# Interface mutations in a minibinder against a pyridoxamine 5'-phosphate oxidase family protein

The target is a pyridoxamine 5'-phosphate oxidase family protein from Catalimonadaceae.

Target sequence: MTGSLTDYQINTLLASQLVGRLGCGSQEELYVVPIIYAFDSPYLYSHTREGTKITLMRKHTKVCVQIDQIDNLANWRSVIVWGRFEELSGNEAESGLRLLKNRLYPLITSQYSQSLLDLKAEDMNRSSQTPEVLYRIRIERQSGRFEKS

Starting binder sequence: QSFYDAYLAELDSLIEEARANEKITSRERAKLVSIGEEIKQHARRLKAAGYPEDSPEVKDLRIDIAILEYVIYDYQ

The predicted pose of the binder on its target:
């Protein structure tokens, strides 16, 4: 059976997943990359190093994010959110970082994923010239589909 | 050869590109390659043990691969 997810089911999926696929860019350049995030309606909070996605989102704030849970080809849920990039600073960045620490990182229990995130944390201590960029995506529209056998 | 082997090999190419472009240090490259190899060996063990696609173990593997992918792209 296939169908559409309700808003409640969409929000439940957003709250339970760790990784999304961010779509950003302009008429001349489209970019799709993974992000880690924490959901706090109506926002997806995330952080990153300076780089291509931040450069593109600063220029063109309209973005989308795809999030899914795929058990197999007959059992899956997929959500797209459309929204706007908002870069955080000061108190809002501090609050966003705290939210990520409290909501995202406890969901990461695998030794391999923890080692990867530990590597990133160590590297931020060595590179004071490449500060962490805290941002959020204000969700303006969402749509979800599923299959269940 | 499984889909995971092929995709992890592609991620290795991205790690080497990041190193060649000086986006990561030699130490960071070595750690990423090592963790990627551990994930590859874990995927092989799960396949050999016959874990189904929808098992918690394979779902956790997919999350591990997604986090590795995220970390590699975040250096770009």
């Amino acid at each position: 059976m296939t169908g559409s997810l309700t808003d409640y089911q969409i929000n439940t999926l957003l709250a339970s997943q760790l990784v999304g696929r961010l779509g950003c860019g302009s008429q001349e350049e489209l970019y799709v990359v993974p992000i880690i995030y924490a959901f706090d309606s109506p926002y997806l909070y995330s952080h990153t190093r300076e780089g291509t996605k931040i450069t593109l989102m600063r220029k063109h704030t309209k973005v989308c994010v795809q999030i899914d849970q795929i058990d197999n080809l007959a059992n899956w849920r997929s959500v797209i959110v459309w929204g706007r990039f908002e870069e955080l600073s000061g108190n809002e960045a501090e609050s966003g970082l705290r939210l990520l620490k409290n909501r995202l990182y406890p969901l990461i229990t695998s030794q391999y994923s923890q080692s990867l995130l530990d590597l990133k944390a160590e590297d931020m201590n060595r590179s004071s010239q490449t500060p962490e960029v805290l941002y959020r995506i204000r969700i303006e529209r969402q749509s979800g589909r599923f299959e269940k056998s | 050869q499984s889909f995971y082997d092929a995709y992890l090999a592609e991620l290795d190419s991205l790690i080497e590109e990041a190193r060649a472009n000086e986006k990561i240090t030699s130490r960071e490259r070595a750690k990423l390659v090592s963790i990627g190899e551990e994930i590859k060996q874990h995927a092989r063990r799960l396949k050999a043990a016959g874990y189904p696609e929808d098992s918690p173990e394979v779902k956790d593997l997919r999350i591990d691969i997604a986090i590795l992918e995220y970390v590699i792209y975040d250096y770009q």

All structures and effects on binding described here are computed, not measured.

## Helices 2 and 3 of the binder

In trial 1, E28I+L32A+Q76L should, in silico, greatly lower affinity relative to the starting design, which serves as the reference until a variant improves on it. Binder E28 forms a salt bridge with target R126 but lies near the like-charged target D123. Binder L32, also in helix 2, rests on target L119, and the terminal Q76 only grazes the target. The variant has no reliable docked structure, so the loss cannot be traced to one mutation.

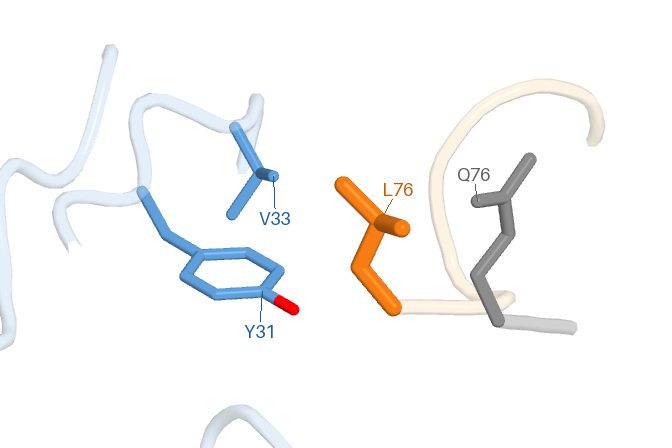
Q76L is shown with target Y31 and V33, with the old side chain in gray, the new one in orange and target residues in blue. Throughout, dashed lines are the polar contacts of just the one model drawn; the discussion ignores those that don't recur across predictions.

Trial 2, D64M+I67S+D74H, is predicted to reduce affinity sharply compared with the reference. In binder helix 3, D64 hydrogen-bonds to target S110 and S113, I67 packs against target S113, L116 and L117, and D74 forms salt bridges with target K53 and K120. The variant cannot be placed with confidence, plausibly because the carboxylates and a hydrophobic anchor disappear together.

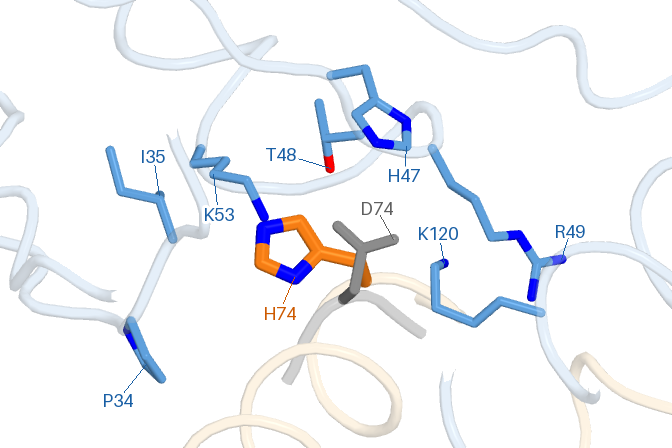
D74H is overlaid on the earlier design's pose, near target T48, R49, K53 and K120.

For trial 3, I35V, computed binding is on a par with the reference. The binder's isoleucine in helix 2 contacts target S115 and L116, whereas valine contacts target Y112 and L116. The smaller branched side chain appears adequate here, even though binder K31 loses its salt bridge with target E122.

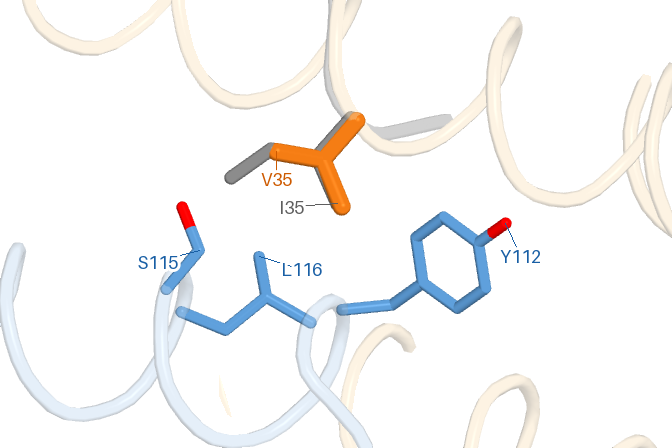
I35V is shown with target Y112, S115 and L116.

Trial 4, Y51L, is flagged as possibly neutral for predicted affinity. Neither tyrosine nor leucine at this binder loop position makes a persistent contact with the target, which probably explains the indifference.

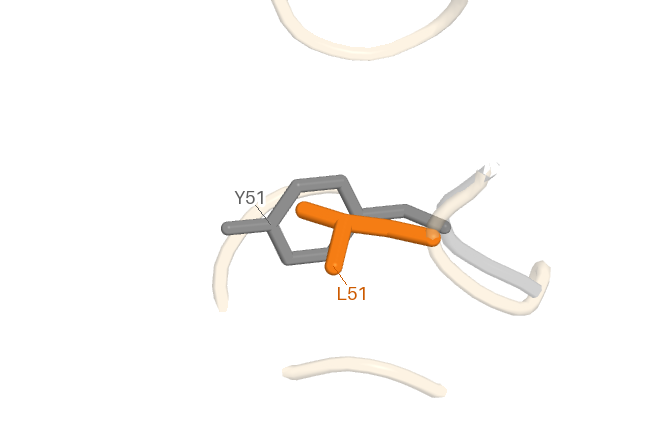
Y51L is shown, with no target residue near enough to be drawn.

For trial 5, E28V+K31R+L68Y, the direction of predicted binding is steeply downward. In the reference, binder E28 and K31 pair with target R126 and E122, respectively, and binder L68 lies against target L116. Valine removes a polar group beside charged residues and tyrosine adds bulk at a hydrophobic contact, but without a dependable model of the complex the cause remains open.

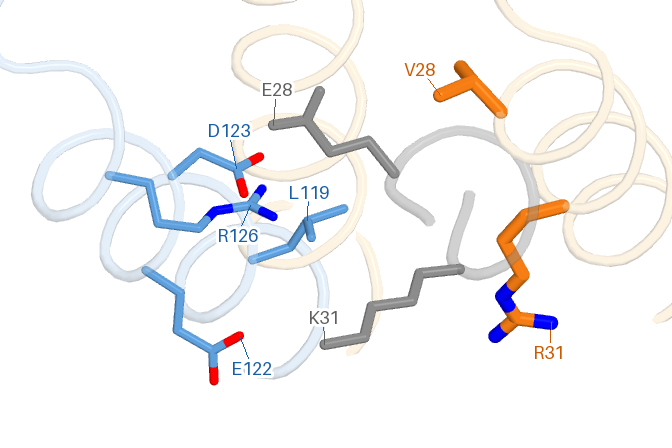
E28V+K31R is overlaid on the earlier design's pose, with target L119, E122, D123 and R126.

In trial 6, I35Y should lower affinity in silico. Tyrosine keeps the contact with target L116 but not with target S115. Further along helix 2, binder E28 and K31 lose their salt bridges, and binder L32 leaves target L119. Since valine is tolerated, the ring is probably too large to let this helix sit closely.

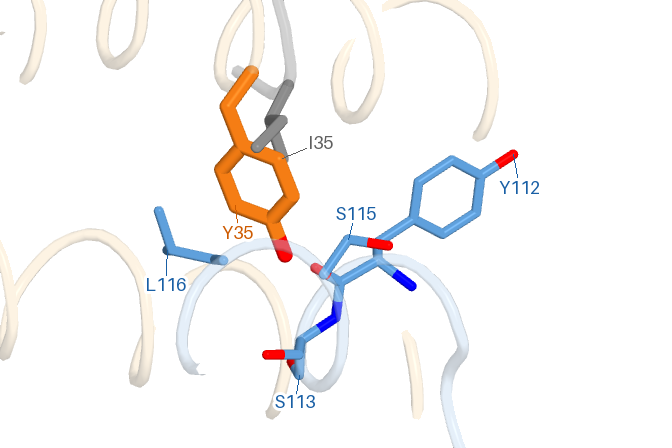
I35Y is shown with target Y112, S113, S115 and L116.

## Charged and polar contacts

Trial 7, D54K, is predicted to preserve the affinity of the reference. The aspartate in this binder loop hardly reaches target D71 and N72. Lysine does contact target D71, but binder K59 loses its salbridge partner in that same residue, so the changes may offset each other.

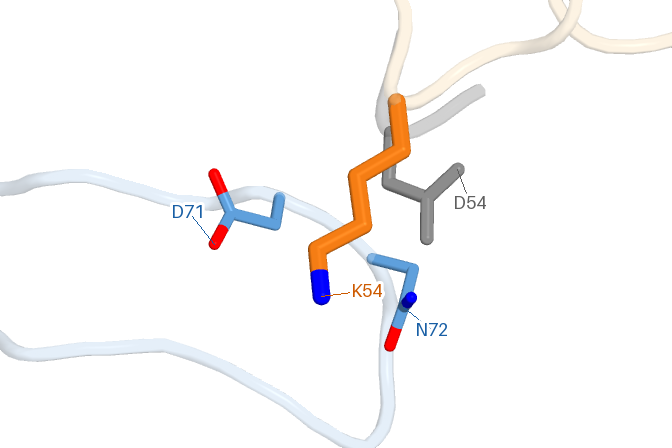
D54K is shown with target D71 and N72.

For trial 8, E28Q, computed binding shows a gain over the reference. Glutamate pairs with target R126 at the cost of approaching the negative charge of target D123. Glutamine gives up the salt bridge, stays against target D123 and hydrogen-bonds to it. Turning a repulsion into a hydrogen bond apparently outweighs the lost ion pair. E28Q is carried forward in the new reference.

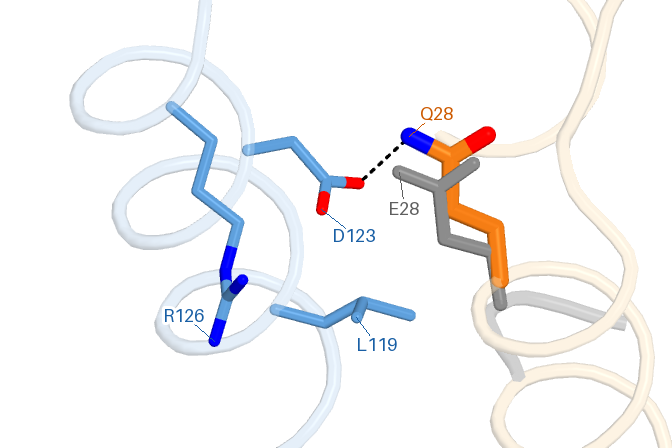
E28Q is shown with target L119, D123 and R126.

Trial 9, E69K, is flagged for a possible loss of predicted affinity. Both side chains at this helix 3 position touch target P34, but only glutamate forms a salt bridge with target R21. Binder D74 also stops packing against target T48, and binder Q76 loses a backbone hydrogen bond with target T52. A positive charge probably suits the neighbourhood of the arginine poorly.

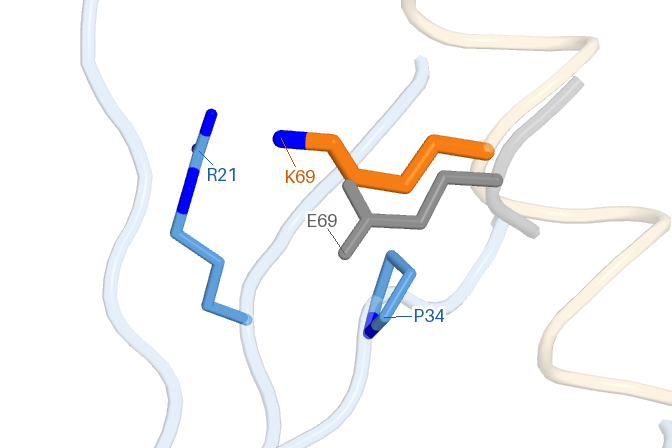
E69K is shown with target R21 and P34.

For trial 10, R62L, predicted binding moves in neither direction. Binder R62 hydrogen-bonds to the backbone of target I70, while leucine has no lasting contact with the target. That bond seems to contribute little, and the reference is unchanged.

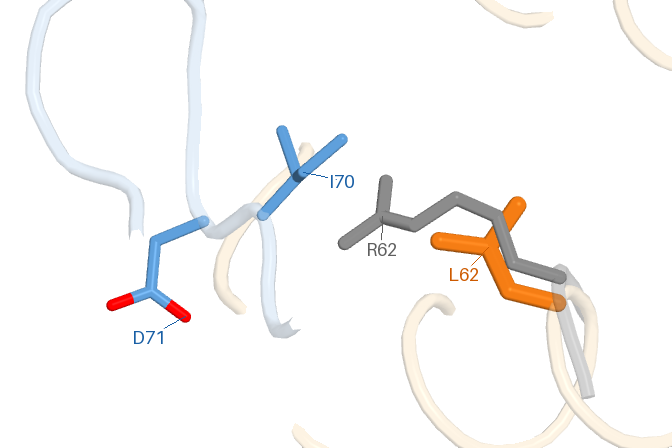
R62L is shown with target I70 and D71.

## Packing along the helices and its polar borders

In trial 11, L68A+D74E+Y75K should lower affinity in silico. Binder A68 scarcely reaches target L116. Binder E74 keeps the salt bridge with target K120, loses that with target K53 and sits near the like-charged target E132. Binder K75 pairs with target D123 but puts a positive charge beside target R49, against which the tyrosine packs. Poorer packing and charge repulsion may both contribute.

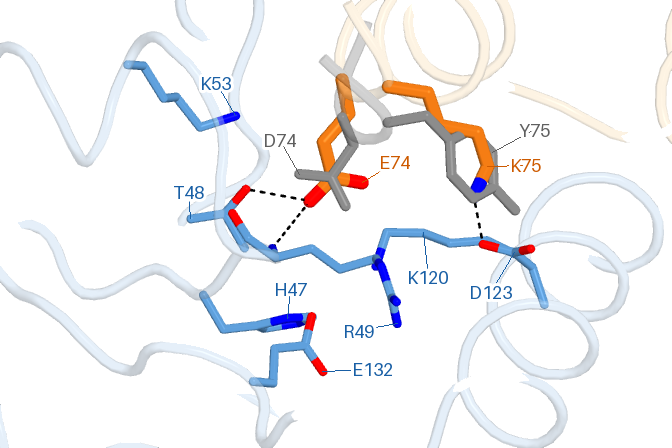
D74E+Y75K is shown with target T48, R49, K53, K120, D123 and E132.

Trial 12, R27M+L68F+E69A, is predicted to leave affinity about level with the reference. Binder M27 sheds both a salt bridge with target E122 and a repulsion from target R126. Binder F68 maintains the packing against target L116, while binder A69 gives up the salt bridge with target R21. Either that bridge is dispensable, and lysine in trial 9 does harm beyond removing it, or the other mutations compensate.

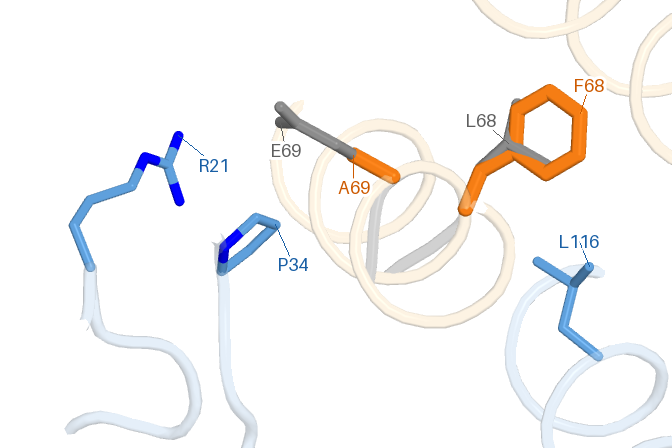
L68F+E69A is shown with target R21, P34 and L116.

For trial 13, R45M+I67V+E69A, computed binding shows a loss relative to the reference. Binder M45 lacks the arginine's hydrogen bond to target Y112, and binder A69 again cannot pair with target R21. Binder V67 retains the isoleucine's partners, target S113, L116 and L117, though it may fill the space less fully. Because E69A is tolerated in trial 12, suspicion falls on the other mutations, but neither is isolated.

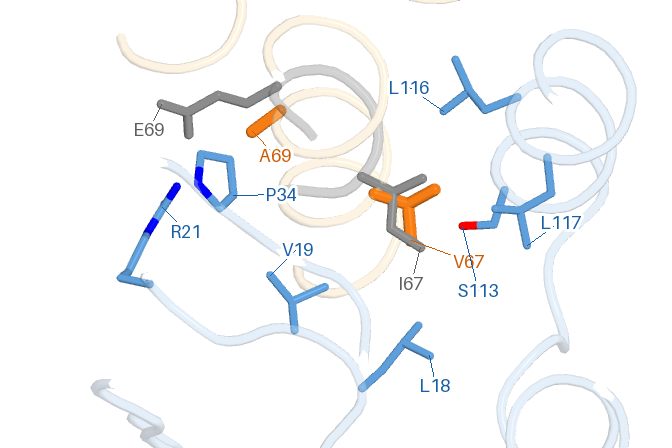
I67V+E69A is shown with target R21, P34, S113, L116 and L117.

Trial 14, I35V, now in the E28Q background, is flagged as possibly having no effect on predicted affinity. As before, valine trades target S115 for Y112 and keeps target L116. New contacts from binder K31 to target S115 and from binder E53 to target N72 bring no evident benefit, and isoleucine is retained.

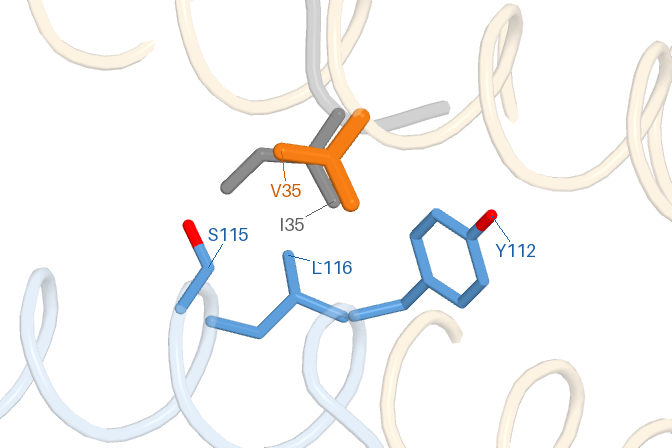
I35V is shown beside target Y112, S115 and L116.

For trial 15, Q28N+L32F+I39L, predicted binding falls steeply. In the reference, these helix 2 residues contact target D123, L119 and Y112, respectively. Asparagine may be too short for the hydrogen bond, phenylalanine too bulky, or leucine poorly shaped for its site. No trustworthy bound structure emerges to distinguish these possibilities.

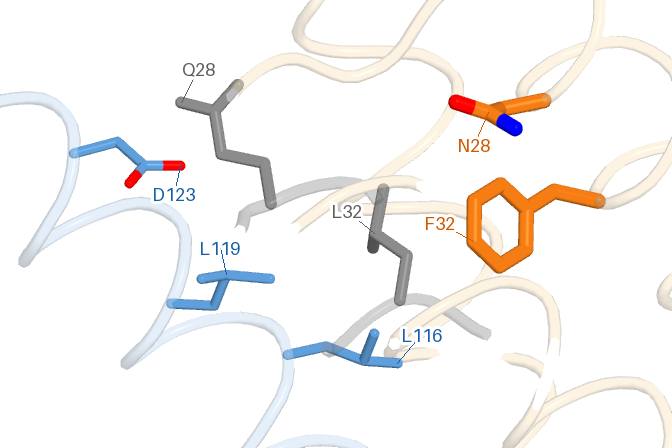
Q28N+L32F is overlaid on the earlier design's pose, with target L116, L119 and D123.

In trial 16, L32I+D60E+I63L should raise affinity in silico. Binder I32 preserves the contact with target L119. In helix 3, binder D60 has no stable partner, whereas the longer glutamate hydrogen-bonds to target T109 and lies against target S110. Binder I63 only brushes target S113, whereas leucine packs against target L18. Binder I35 also gains contact with target Y112, and binder E53 with target N72. The wider interface plausibly explains the gain, although no single mutation can be credited. All three are carried forward.

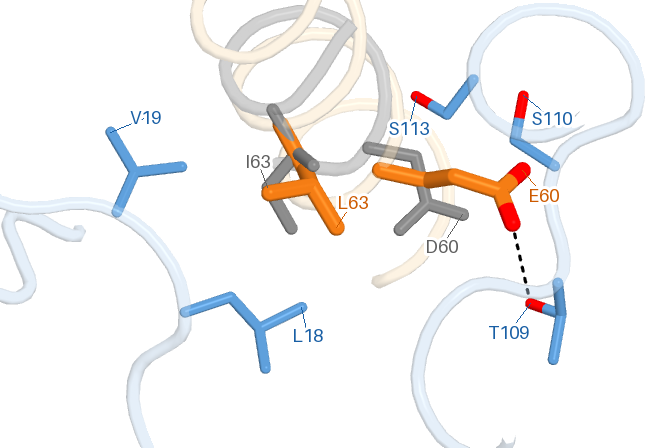
D60E+I63L is shown with target L18, V19, T109, S110 and S113.

## The interface as a whole

The best design is the trial 16 variant, which carries E28Q+L32I+D60E+I63L and is predicted to bind far better than the starting design.

Final binder sequence: QSFYDAYLAELDSLIEEARANEKITSRQRAKIVSIGEEIKQHARRLKAAGYPEDSPEVKELRLDIAILEYVIYDYQ

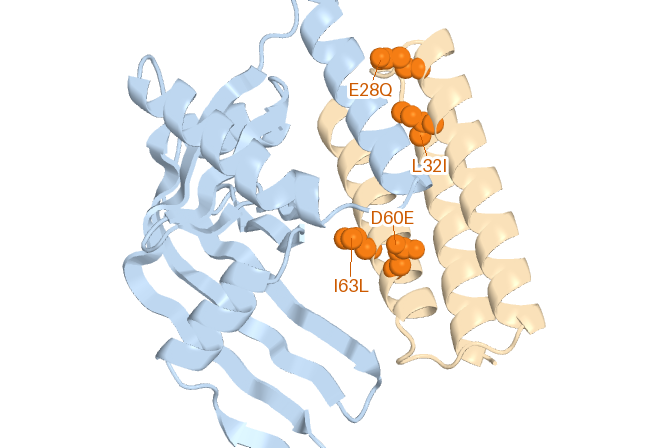
The final complex is shown with the target in pale blue, the binder in pale orange and the side chains that differ from the start as orange spheres.

The predictions favor a binder whose helices 2 and 3 fit closely around target Y112, L116, L117 and L119, using aliphatic side chains at binder positions 32, 35, 39, 67 and 68. Position 35 accepts isoleucine or valine, and position 68 accepts phenylalanine in one combination. Binder Y70 and Y73, never varied, cover the target strand around P34.

Around this core, the favored design has binder D64 hydrogen-bonding to target S110 and S113, and binder D74 pairing with target K53 and K120. The clearest single preference is for neutral, hydrogen-bonding glutamine at binder position 28, opposite target D123. Binder E60 and L63, favored as a set with I32, extend the interface to target T109 and L18. Binder positions 51, 54 and 62 tolerate the substitutions tried.

The predictions argue against tyrosine at binder position 35 and lysine at binder position 69, near target R21. With less certainty, since the evidence comes from combined mutations, they also disfavor hydrophobic or shorter residues at binder position 28, large changes of size at 32, and replacement of binder D64, I67, D74 or Y75.